Designing an antibody Fv against a KTSC domain

How can antibody loops cover a hydrophobic patch while satisfying the polar and charged groups around it? This site, on a KTSC domain-containing protein from Methanomicrobiales, offers aromatic and aliphatic side chains bordered by arginines, hydroxyls and exposed backbone.

Target: MERQPVQSRILRSVGYDDSTKILEIEFQTGLVYQYSGVPPKVCADLMHSAEIGKYFSEKVRPRFQTKQVSAK

Starting Fv: VH: QVQLVQSGAEVKKPGASVKVSCKASGYDINKHLSHWVRQAPGQGLEWMGRILAERGITKYAPRLQDRVTMTRDTSTSTVYMELSSLRSEDTAVYYCARLGDYYFTTSDEEDYWGQGTTVTVSS VL: DVVMTQSPLSLPVTLGQPASISCKSSQSLDEYLYDTSLNWFQQRPGQSPRRLIYKVSNRDSGVPDRFSGSGSGTDFTLKISRVEAEDVGVYYCMQQNILSPTFGQGTRLEIK

Predicted complex (target, then binder):
């Protein structure tokens, strides 16, 4: 999945696949996680947030199932 | 069962280097950060840095960044910490650790620590 | 870097009595709780550190319920309701953020 770099203390890049509703997050550690069932509006609100890391932690992490994926 | 097994004790002279190994078993080392923490005699714990073995991505404590190098061998599930230009104040027990991961999920993640490696720097 | 300051550094306690250890951060962790965990570790003599508490107040598996953590902002506390002989050791708080974890200086708990 292609990801876009973001300005954040904890997030490095964010990708989204509208056909699968999968949000993919690369953290500043290099670890990569996928979040399933994410509506396009949530992705849009995340990407337009003034504090993207805070939005992720408050609105995404607690709401959506996640799995770790290979960074390669 | 998760286990971190470190290389044996070392005695070094000032100006030398030391390389400590940490072999992980019971989990996929590529899915977790590996941390290094040291403890001088009678002193507290000092975080030295971390490595993501899969990508070789490191972050070091600012005090040590000029002297510390962390590497890995994913084929043997092993991470390494090398400290150069040793001084007497580098005498310590060196631990590798897998620390819990709190940012990505809501689930508990356990910590695992190696047994420690004593490095003695004496003239 | 976030500096963690513990008090007291030495804590002699009578067996069976409560103990309390304070940990103060140089920056409010409320701002960072979305990406930071406040943890407590125990190090018994001659052993590797063992995590007791994560995310301020959650006990790890196998940790006795006489251990509890609390706090917010810059002020955090580890309490032991009834100190037992096996509790002798050094206790560390640690802030764990995604970038650079930092430890407090430790509190040595002794039976007097």
């Amino acid at each position: 999945m292609e990801r876009q770099p973001v300005q954040s203390r904890i997030l490095r890049s964010v990708g989204y696949d509208d056909s699968t509703k999968i949000l993919e997050i690369e953290f500043q550690t290099g670890l990569v996680y996928q979040y399933s069932g994410v509506p396009p509006k949530v992705c849009a609100d995340l990407m337009h947030s003034a504090e993207i890391g805070k939005y992720f932690s408050e609105k995404v992490r607690p709401r959506f199932q996640t799995k770790q994926v290979s960074a390669k | 069962q998760v286990q971190l097994v470190q290389s044996g004790a070392e005695v070094k002279k000032p100006g030398a280097s030391v390389k400590v190994s940490c072999k992980a078993s019971g989990y996929d080392i590529n899915k977790h950060l590996s941390h290094w923490v040291r403890q001088a005699p009678g002193q507290g714990l000092e975080w030295m840095g971390r490595i993501l073995a899969e990508r070789g991505i490191t972050k070091y404590a600012p005090r040590l960044q000029d002297r510390v190098t962390m590497t890995r061998d994913t084929s043997t599930s092993t991470v390494y910490m090398e400290l150069s230009s040793l001084r007497s104040e580098d005498t310590a027990v060196y631990y590798c650790a897998r620390l819990g991961d709190y940012y990505f999920t809501t689930s508990d993640e356990e910590d695992y620590w190696g047994q420690g490696t004593t490095v003695t720097v004496s003239s | 870097d976030v500096v963690m300051t513990q008090s007291p550094l030495s804590l002699p306690v009578t067996l069976g009595q409560p103990a309390s250890i304070s940990c103060k951060s140089s920056q409010s962790l409320d701002e960072y709780l979305y990406d930071t965990s406040l943890n407590w570790f125990q190090q018994r003599p001659g052993q590797s550190p063992r995590r007791l508490i994560y995310k301020v107040s959650n006990r790890d598996s196998g940790v006795p319920d006489r251990f509890s953590g609390s706090g917010s902002g810059t002020d955090f506390t580890l309490k032991i309701s009834r100190v037992e002989a096996e509790d002798v050791g050094v206790y560390y708080c640690m802030q764990q953020n995604i970038l650079s974890p930092t430890f407090g200086q430790g509190t040595r708990l002794e039976i007097k």

Every structure and outcome here is computed: the verdicts rest on predicted scores, not measured affinities. Binder residues are marked heavy or light and numbered sequentially along each chain, not by an antibody scheme. Each trial edits the incumbent, the best design so far.

1. Q: Heavy Lys31 rests against target Gln68 with a backbone hydrogen bond, and heavy Tyr103 makes a backbone hydrogen bond to target Arg61. What follows from changing heavy lysine 31 to valine and heavy tyrosine 103 to phenylalanine? A: Predicted affinity falls. Both backbone bonds survive, and heavy Phe103 nestles against target Ile10, Phe27, Phe56 and Arg61. However, light Asp35 loses its salt bridge to target Arg9 and contact with Ile10, and light Tyr34 its backbone bond to target Ser57. These losses may outweigh the new packing, though neither edit is isolated.

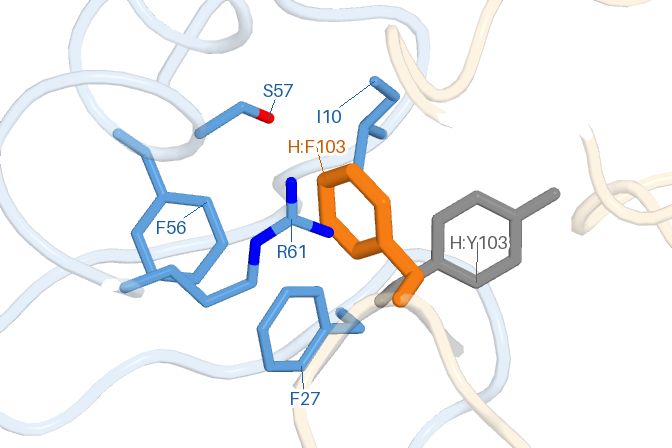
Heavy tyrosine 103 to phenylalanine, old side chain gray and new orange, with target Ile10, Phe27, Phe56 and Arg61 in blue. Each close-up shows one of several predicted models, with close polar atoms joined by dashes; some don't hold up in repeat predictions, and the text doesn't count them.

2. Q: Heavy Leu52 lies against target Gly30 and Leu31, while heavy Asp101 grazes target Leu31 and Tyr33. What about heavy leucine 52 to phenylalanine with heavy aspartate 101 to tryptophan? A: The variant is predicted to bind far more weakly. No reliable complex emerges. Crowding by either larger ring is plausible.

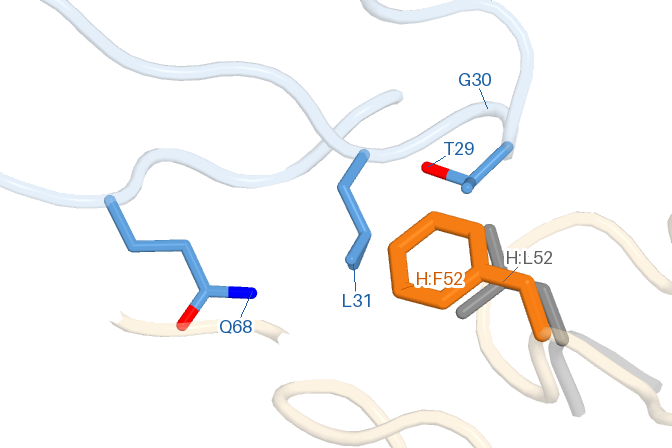
Heavy leucine 52 to phenylalanine, overlaid on the earlier pose near target Gly30 and Leu31.

3. Q: How does heavy lysine 31 to arginine fare, keeping a positive charge beside target Gln68? A: It is inferior by the score. Its placement is uncertain, so contacts cannot explain why, but preserving charge is apparently insufficient here.

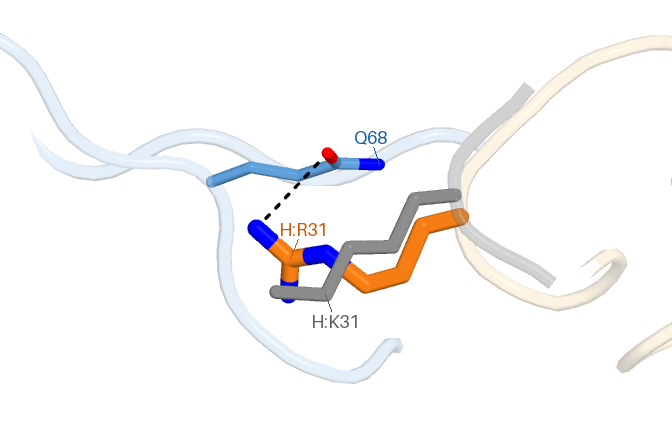
Heavy lysine 31 to arginine beside target Gln68.

4. Q: Heavy Phe104, in CDR-H3, sits among target Phe27, Leu31 and Tyr33 and makes a backbone bond to target Tyr35; heavy Asp101 skims the same patch. What if we change heavy aspartate 101 to leucine and heavy phenylalanine 104 to leucine? A: The modelled interaction gets much weaker, and no dependable arrangement appears. Leucine may cover these strand residues less well than a flat ring, or the aspartate may support the loop.

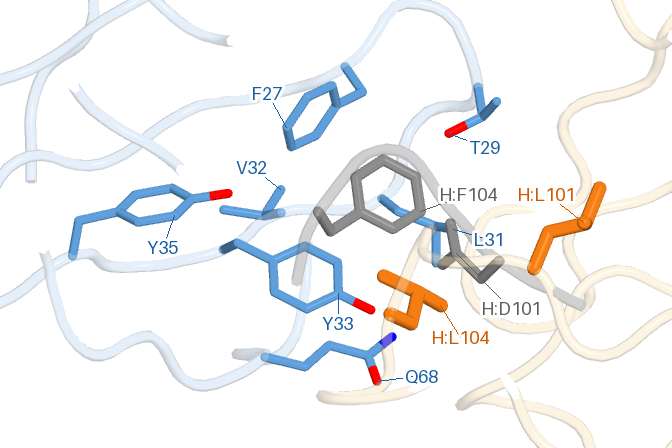
Heavy phenylalanine 104 to leucine and aspartate 101 to leucine, overlaid on the earlier pose near target Phe27, Leu31 and Tyr33.

5. Q: Heavy Arg50 brushes target Thr29. What does heavy arginine 50 to serine do? A: Predicted affinity falls sharply, leaving the binding geometry unresolved. So faint a contact hardly explains this; perhaps the arginine braces neighbouring binder loops.

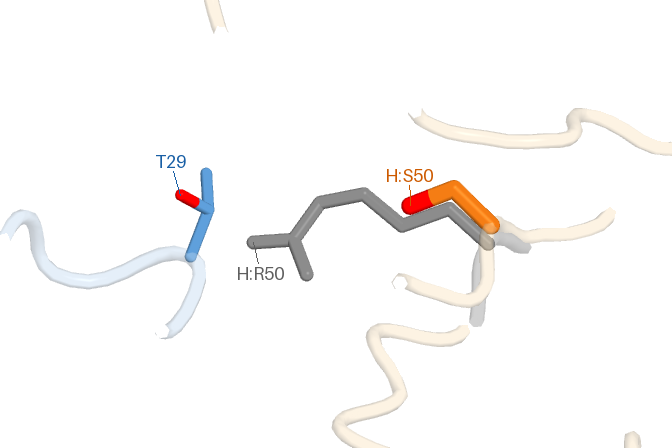
Heavy arginine 50 to serine, overlaid on the earlier pose near target Thr29.

6. Q: Heavy phenylalanine 104 to tyrosine adds a hydroxyl to the ring touching target Phe27, Leu31 and Tyr33. How does the site respond? A: The variant is predicted to bind more tightly and becomes the incumbent. Heavy Tyr104 keeps that packing and the backbone bond to target Tyr35, and adds a hydrogen bond to target Thr29. Elsewhere, heavy Tyr102 gains a backbone bond to target Arg61, while light Leu99 leaves target Arg9. The hydroxyl probably helps by finding a polar partner at the patch's edge without sacrificing the ring's fit.

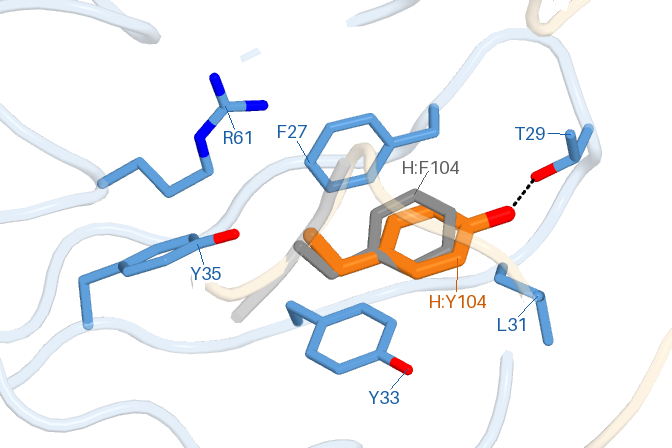
Heavy phenylalanine 104 to tyrosine among target Phe27, Thr29, Leu31, Tyr33 and Tyr35.

7. Q: With heavy Tyr104 carried forward, what comes of heavy leucine 52 to tyrosine, against target Gly30 and Leu31? A: This is expected to be a much weaker binder, and it cannot be placed reliably. Glycine lets a neighbour approach the backbone closely, perhaps leaving no room for a ring. That would also fit the phenylalanine in trial 2.

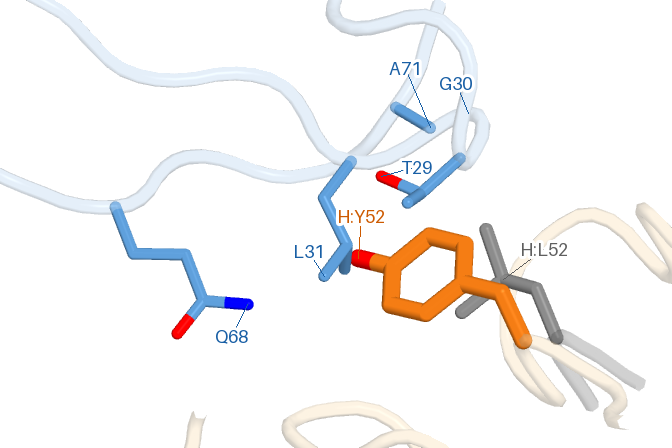
Heavy leucine 52 to tyrosine, overlaid on the earlier pose near target Gly30 and Leu31.

8. Q: Heavy Glu54 hydrogen-bonds to target Ser70 and leans on target Ala71. What is the effect of heavy glutamate 54 to asparagine? A: The result is far inferior by the score. Heavy Asn54 loses the hydrogen bond and only grazes the alanine, and heavy Tyr103 loses its backbone bond to target Arg61. The shorter, neutral side chain probably lacks the reach or acceptor strength to hold this target loop.

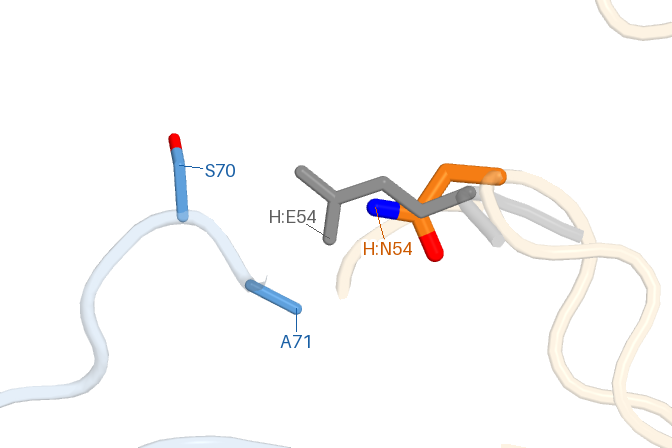
Heavy glutamate 54 to asparagine beside target Ser70 and Ala71.

9. Q: What happens when heavy lysine 31 to tyrosine replaces the flexible chain on target Gln68 with a ring? A: The modelled interaction gets weaker. Heavy Tyr31 retains the backbone bond and packing and also reaches target Val69, so the contacts do not explain the decline. Touching more of the target need not help.

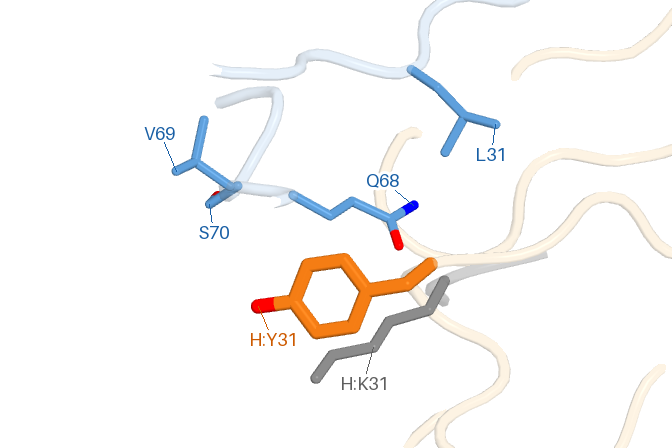
Heavy lysine 31 to tyrosine near target Gln68 and Val69.

10. Q: Heavy Leu33 touches target Thr29, whereas light Leu33 has no consistent target partner. What should we expect from leucine 33 to phenylalanine in both chains? A: Predicted affinity falls steeply, with no trustworthy complex to inspect. The heavy ring may crowd the threonine, but the light edit could equally contribute.

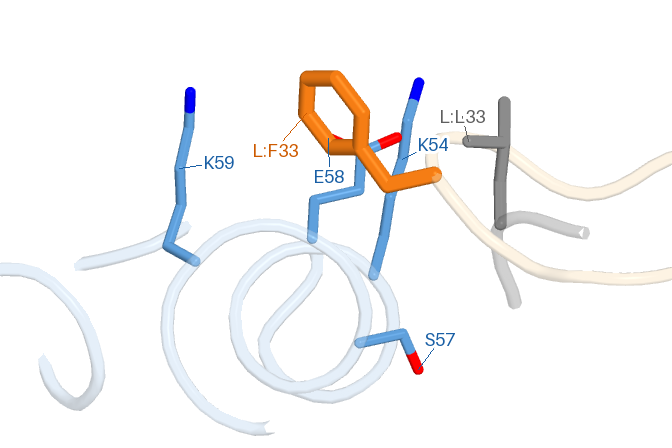
Light leucine 33 to phenylalanine, overlaid on the earlier pose near target Lys54, Ser57 and Glu58.

11. Q: Heavy Leu33 and Tyr104 both meet target Thr29, and the tyrosine also covers the hydrophobic patch. How about heavy leucine 33 to aspartate with heavy tyrosine 104 to glycine? A: Binding is predicted to be far weaker, and the Fv finds no convincing position. Glycine removes the ring and loosens the loop, while aspartate is costly to shield from water; either could be responsible.

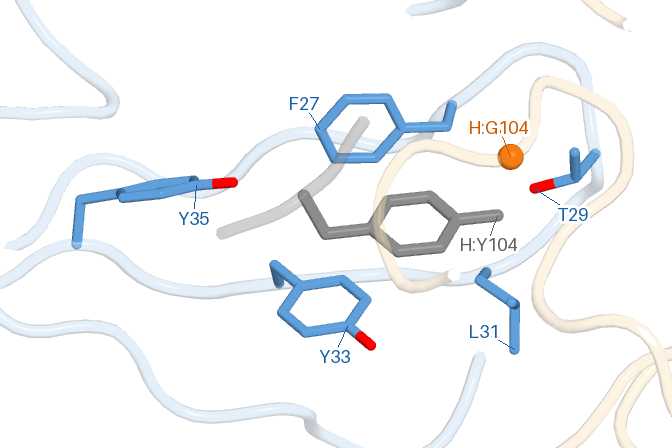
Heavy tyrosine 104 to glycine, overlaid on the earlier pose near target Phe27, Thr29, Leu31 and Tyr33.

12. Q: Light Ile98 fits against target Ile10, Phe27 and Thr29, and heavy Lys31 against target Gln68. Where do heavy lysine 31 to leucine and light isoleucine 98 to leucine lead? A: By the score, the pair is far inferior. Heavy Leu31 keeps the lysine's contacts, but light Leu98 loses target Phe27. Heavy Tyr103 gains a hydrogen bond to target Ser57, and heavy Tyr102 loses its backbone bond to target Arg61. Isoleucine's branching may suit this surface better, although the edits' effects cannot be separated.

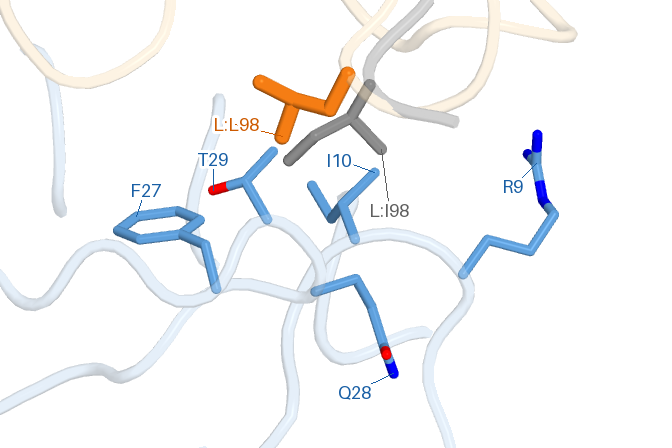
Light isoleucine 98 to leucine near target Ile10, Phe27 and Thr29.

13. Q: Heavy lysine 31 to threonine makes the partner of target Gln68 short and polar. Which way does the prediction move? A: The modelled interaction gets much weaker, and the geometry is too uncertain to read. Branching close to the backbone might disturb CDR-H1, although valine, similarly branched, keeps its contacts in trial 1.

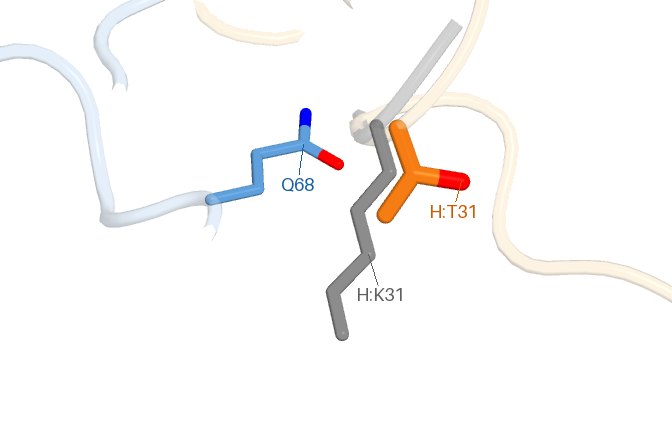
Heavy lysine 31 to threonine, overlaid on the earlier pose near target Gln68.

14. Q: What results from heavy lysine 31 to asparagine, at target Gln68, plus light leucine 33 to proline, where there is no lasting target contact? A: The design is expected to be a weaker binder. Heavy Asn31 preserves the backbone bond and packing, and light Pro33 likewise lacks a steady partner. The contacts offer no explanation; lost charge or a constrained CDR-L1 might matter.

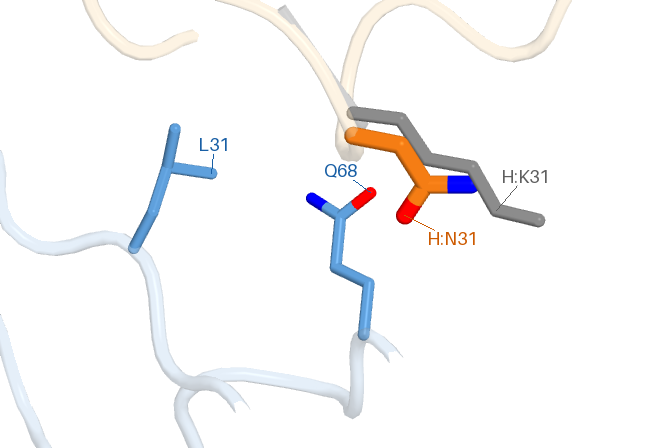
Heavy lysine 31 to asparagine near target Leu31 and Gln68.

15. Q: Heavy Lys31 rests on target Gln68, and light Pro101, in CDR-L3, makes no regular target contact. What do heavy lysine 31 to arginine and light proline 101 to isoleucine do together? A: Predicted affinity rises, and both edits enter the incumbent. Heavy Arg31 keeps the backbone bond and packing and adds a side-chain hydrogen bond to target Gln68; light Ile101 gains no steady contact. The new bond may help, yet arginine alone is inferior by the score in trial 3. Any benefit from it may depend on heavy Tyr104 or light Ile101, or the light edit may supply the gain by reshaping its loop.

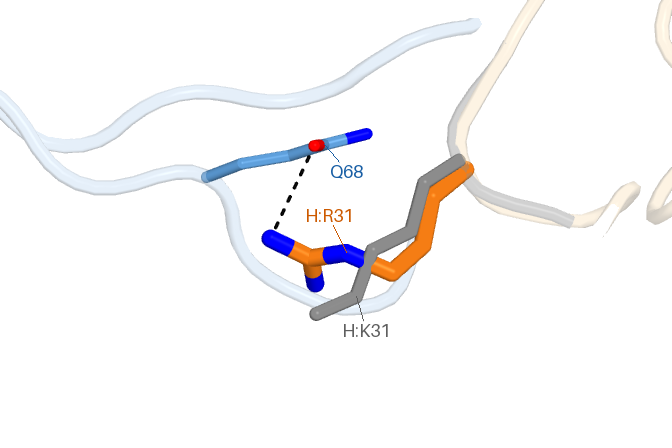
Heavy lysine 31 to arginine with target Gln68.

The best design overall comes from trial 15 and is predicted to bind far more tightly than the start. It carries heavy lysine 31 to arginine, heavy phenylalanine 104 to tyrosine and light proline 101 to isoleucine.

Final Fv: VH: QVQLVQSGAEVKKPGASVKVSCKASGYDINRHLSHWVRQAPGQGLEWMGRILAERGITKYAPRLQDRVTMTRDTSTSTVYMELSSLRSEDTAVYYCARLGDYYYTTSDEEDYWGQGTTVTVSS VL: DVVMTQSPLSLPVTLGQPASISCKSSQSLDEYLYDTSLNWFQQRPGQSPRRLIYKVSNRDSGVPDRFSGSGSGTDFTLKISRVEAEDVGVYYCMQQNILSITFGQGTRLEIK

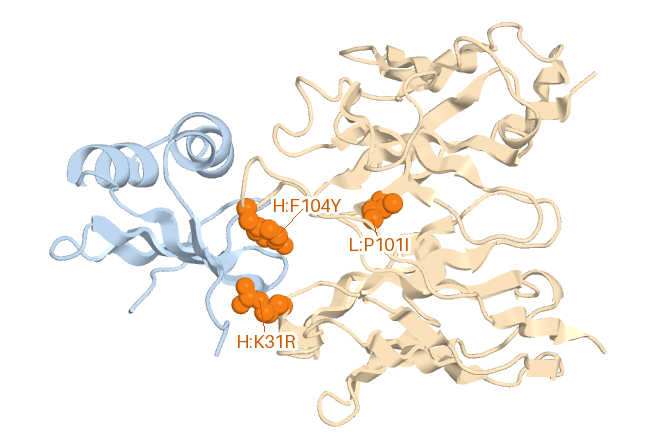
The final complex, target pale blue and binder pale orange, with side chains that differ from the start as orange spheres.

What does this target want from a binder? At the centre of the confidently modelled final interface, the predictions favor tyrosine at heavy 104, covering target Phe27, Leu31 and Tyr33 while hydrogen-bonding to Thr29. Around it they favor aliphatic side chains: heavy Leu52 on target Gly30 and Leu31 and, on evidence from paired edits only, heavy Leu33 on target Thr29 and light Ile98 on target Ile10 and Phe27.

At the rim they favor long, charged side chains: heavy Glu54 for target Ser70, and lysine at heavy 31 for target Gln68, or arginine alongside the other retained edits. Salt bridges join heavy Arg55 to target Glu26 and light Asp35 to target Arg61, which also bonds to the CDR-H3 backbone, while light Tyr34 lies on the target helix. The trials leave those bridges and that tyrosine untested.

The predictions argue against rings at heavy 52, shortening and neutralising heavy Arg50 or Glu54, neutral replacements at heavy 31 and, less certainly, removing the ring at heavy 104.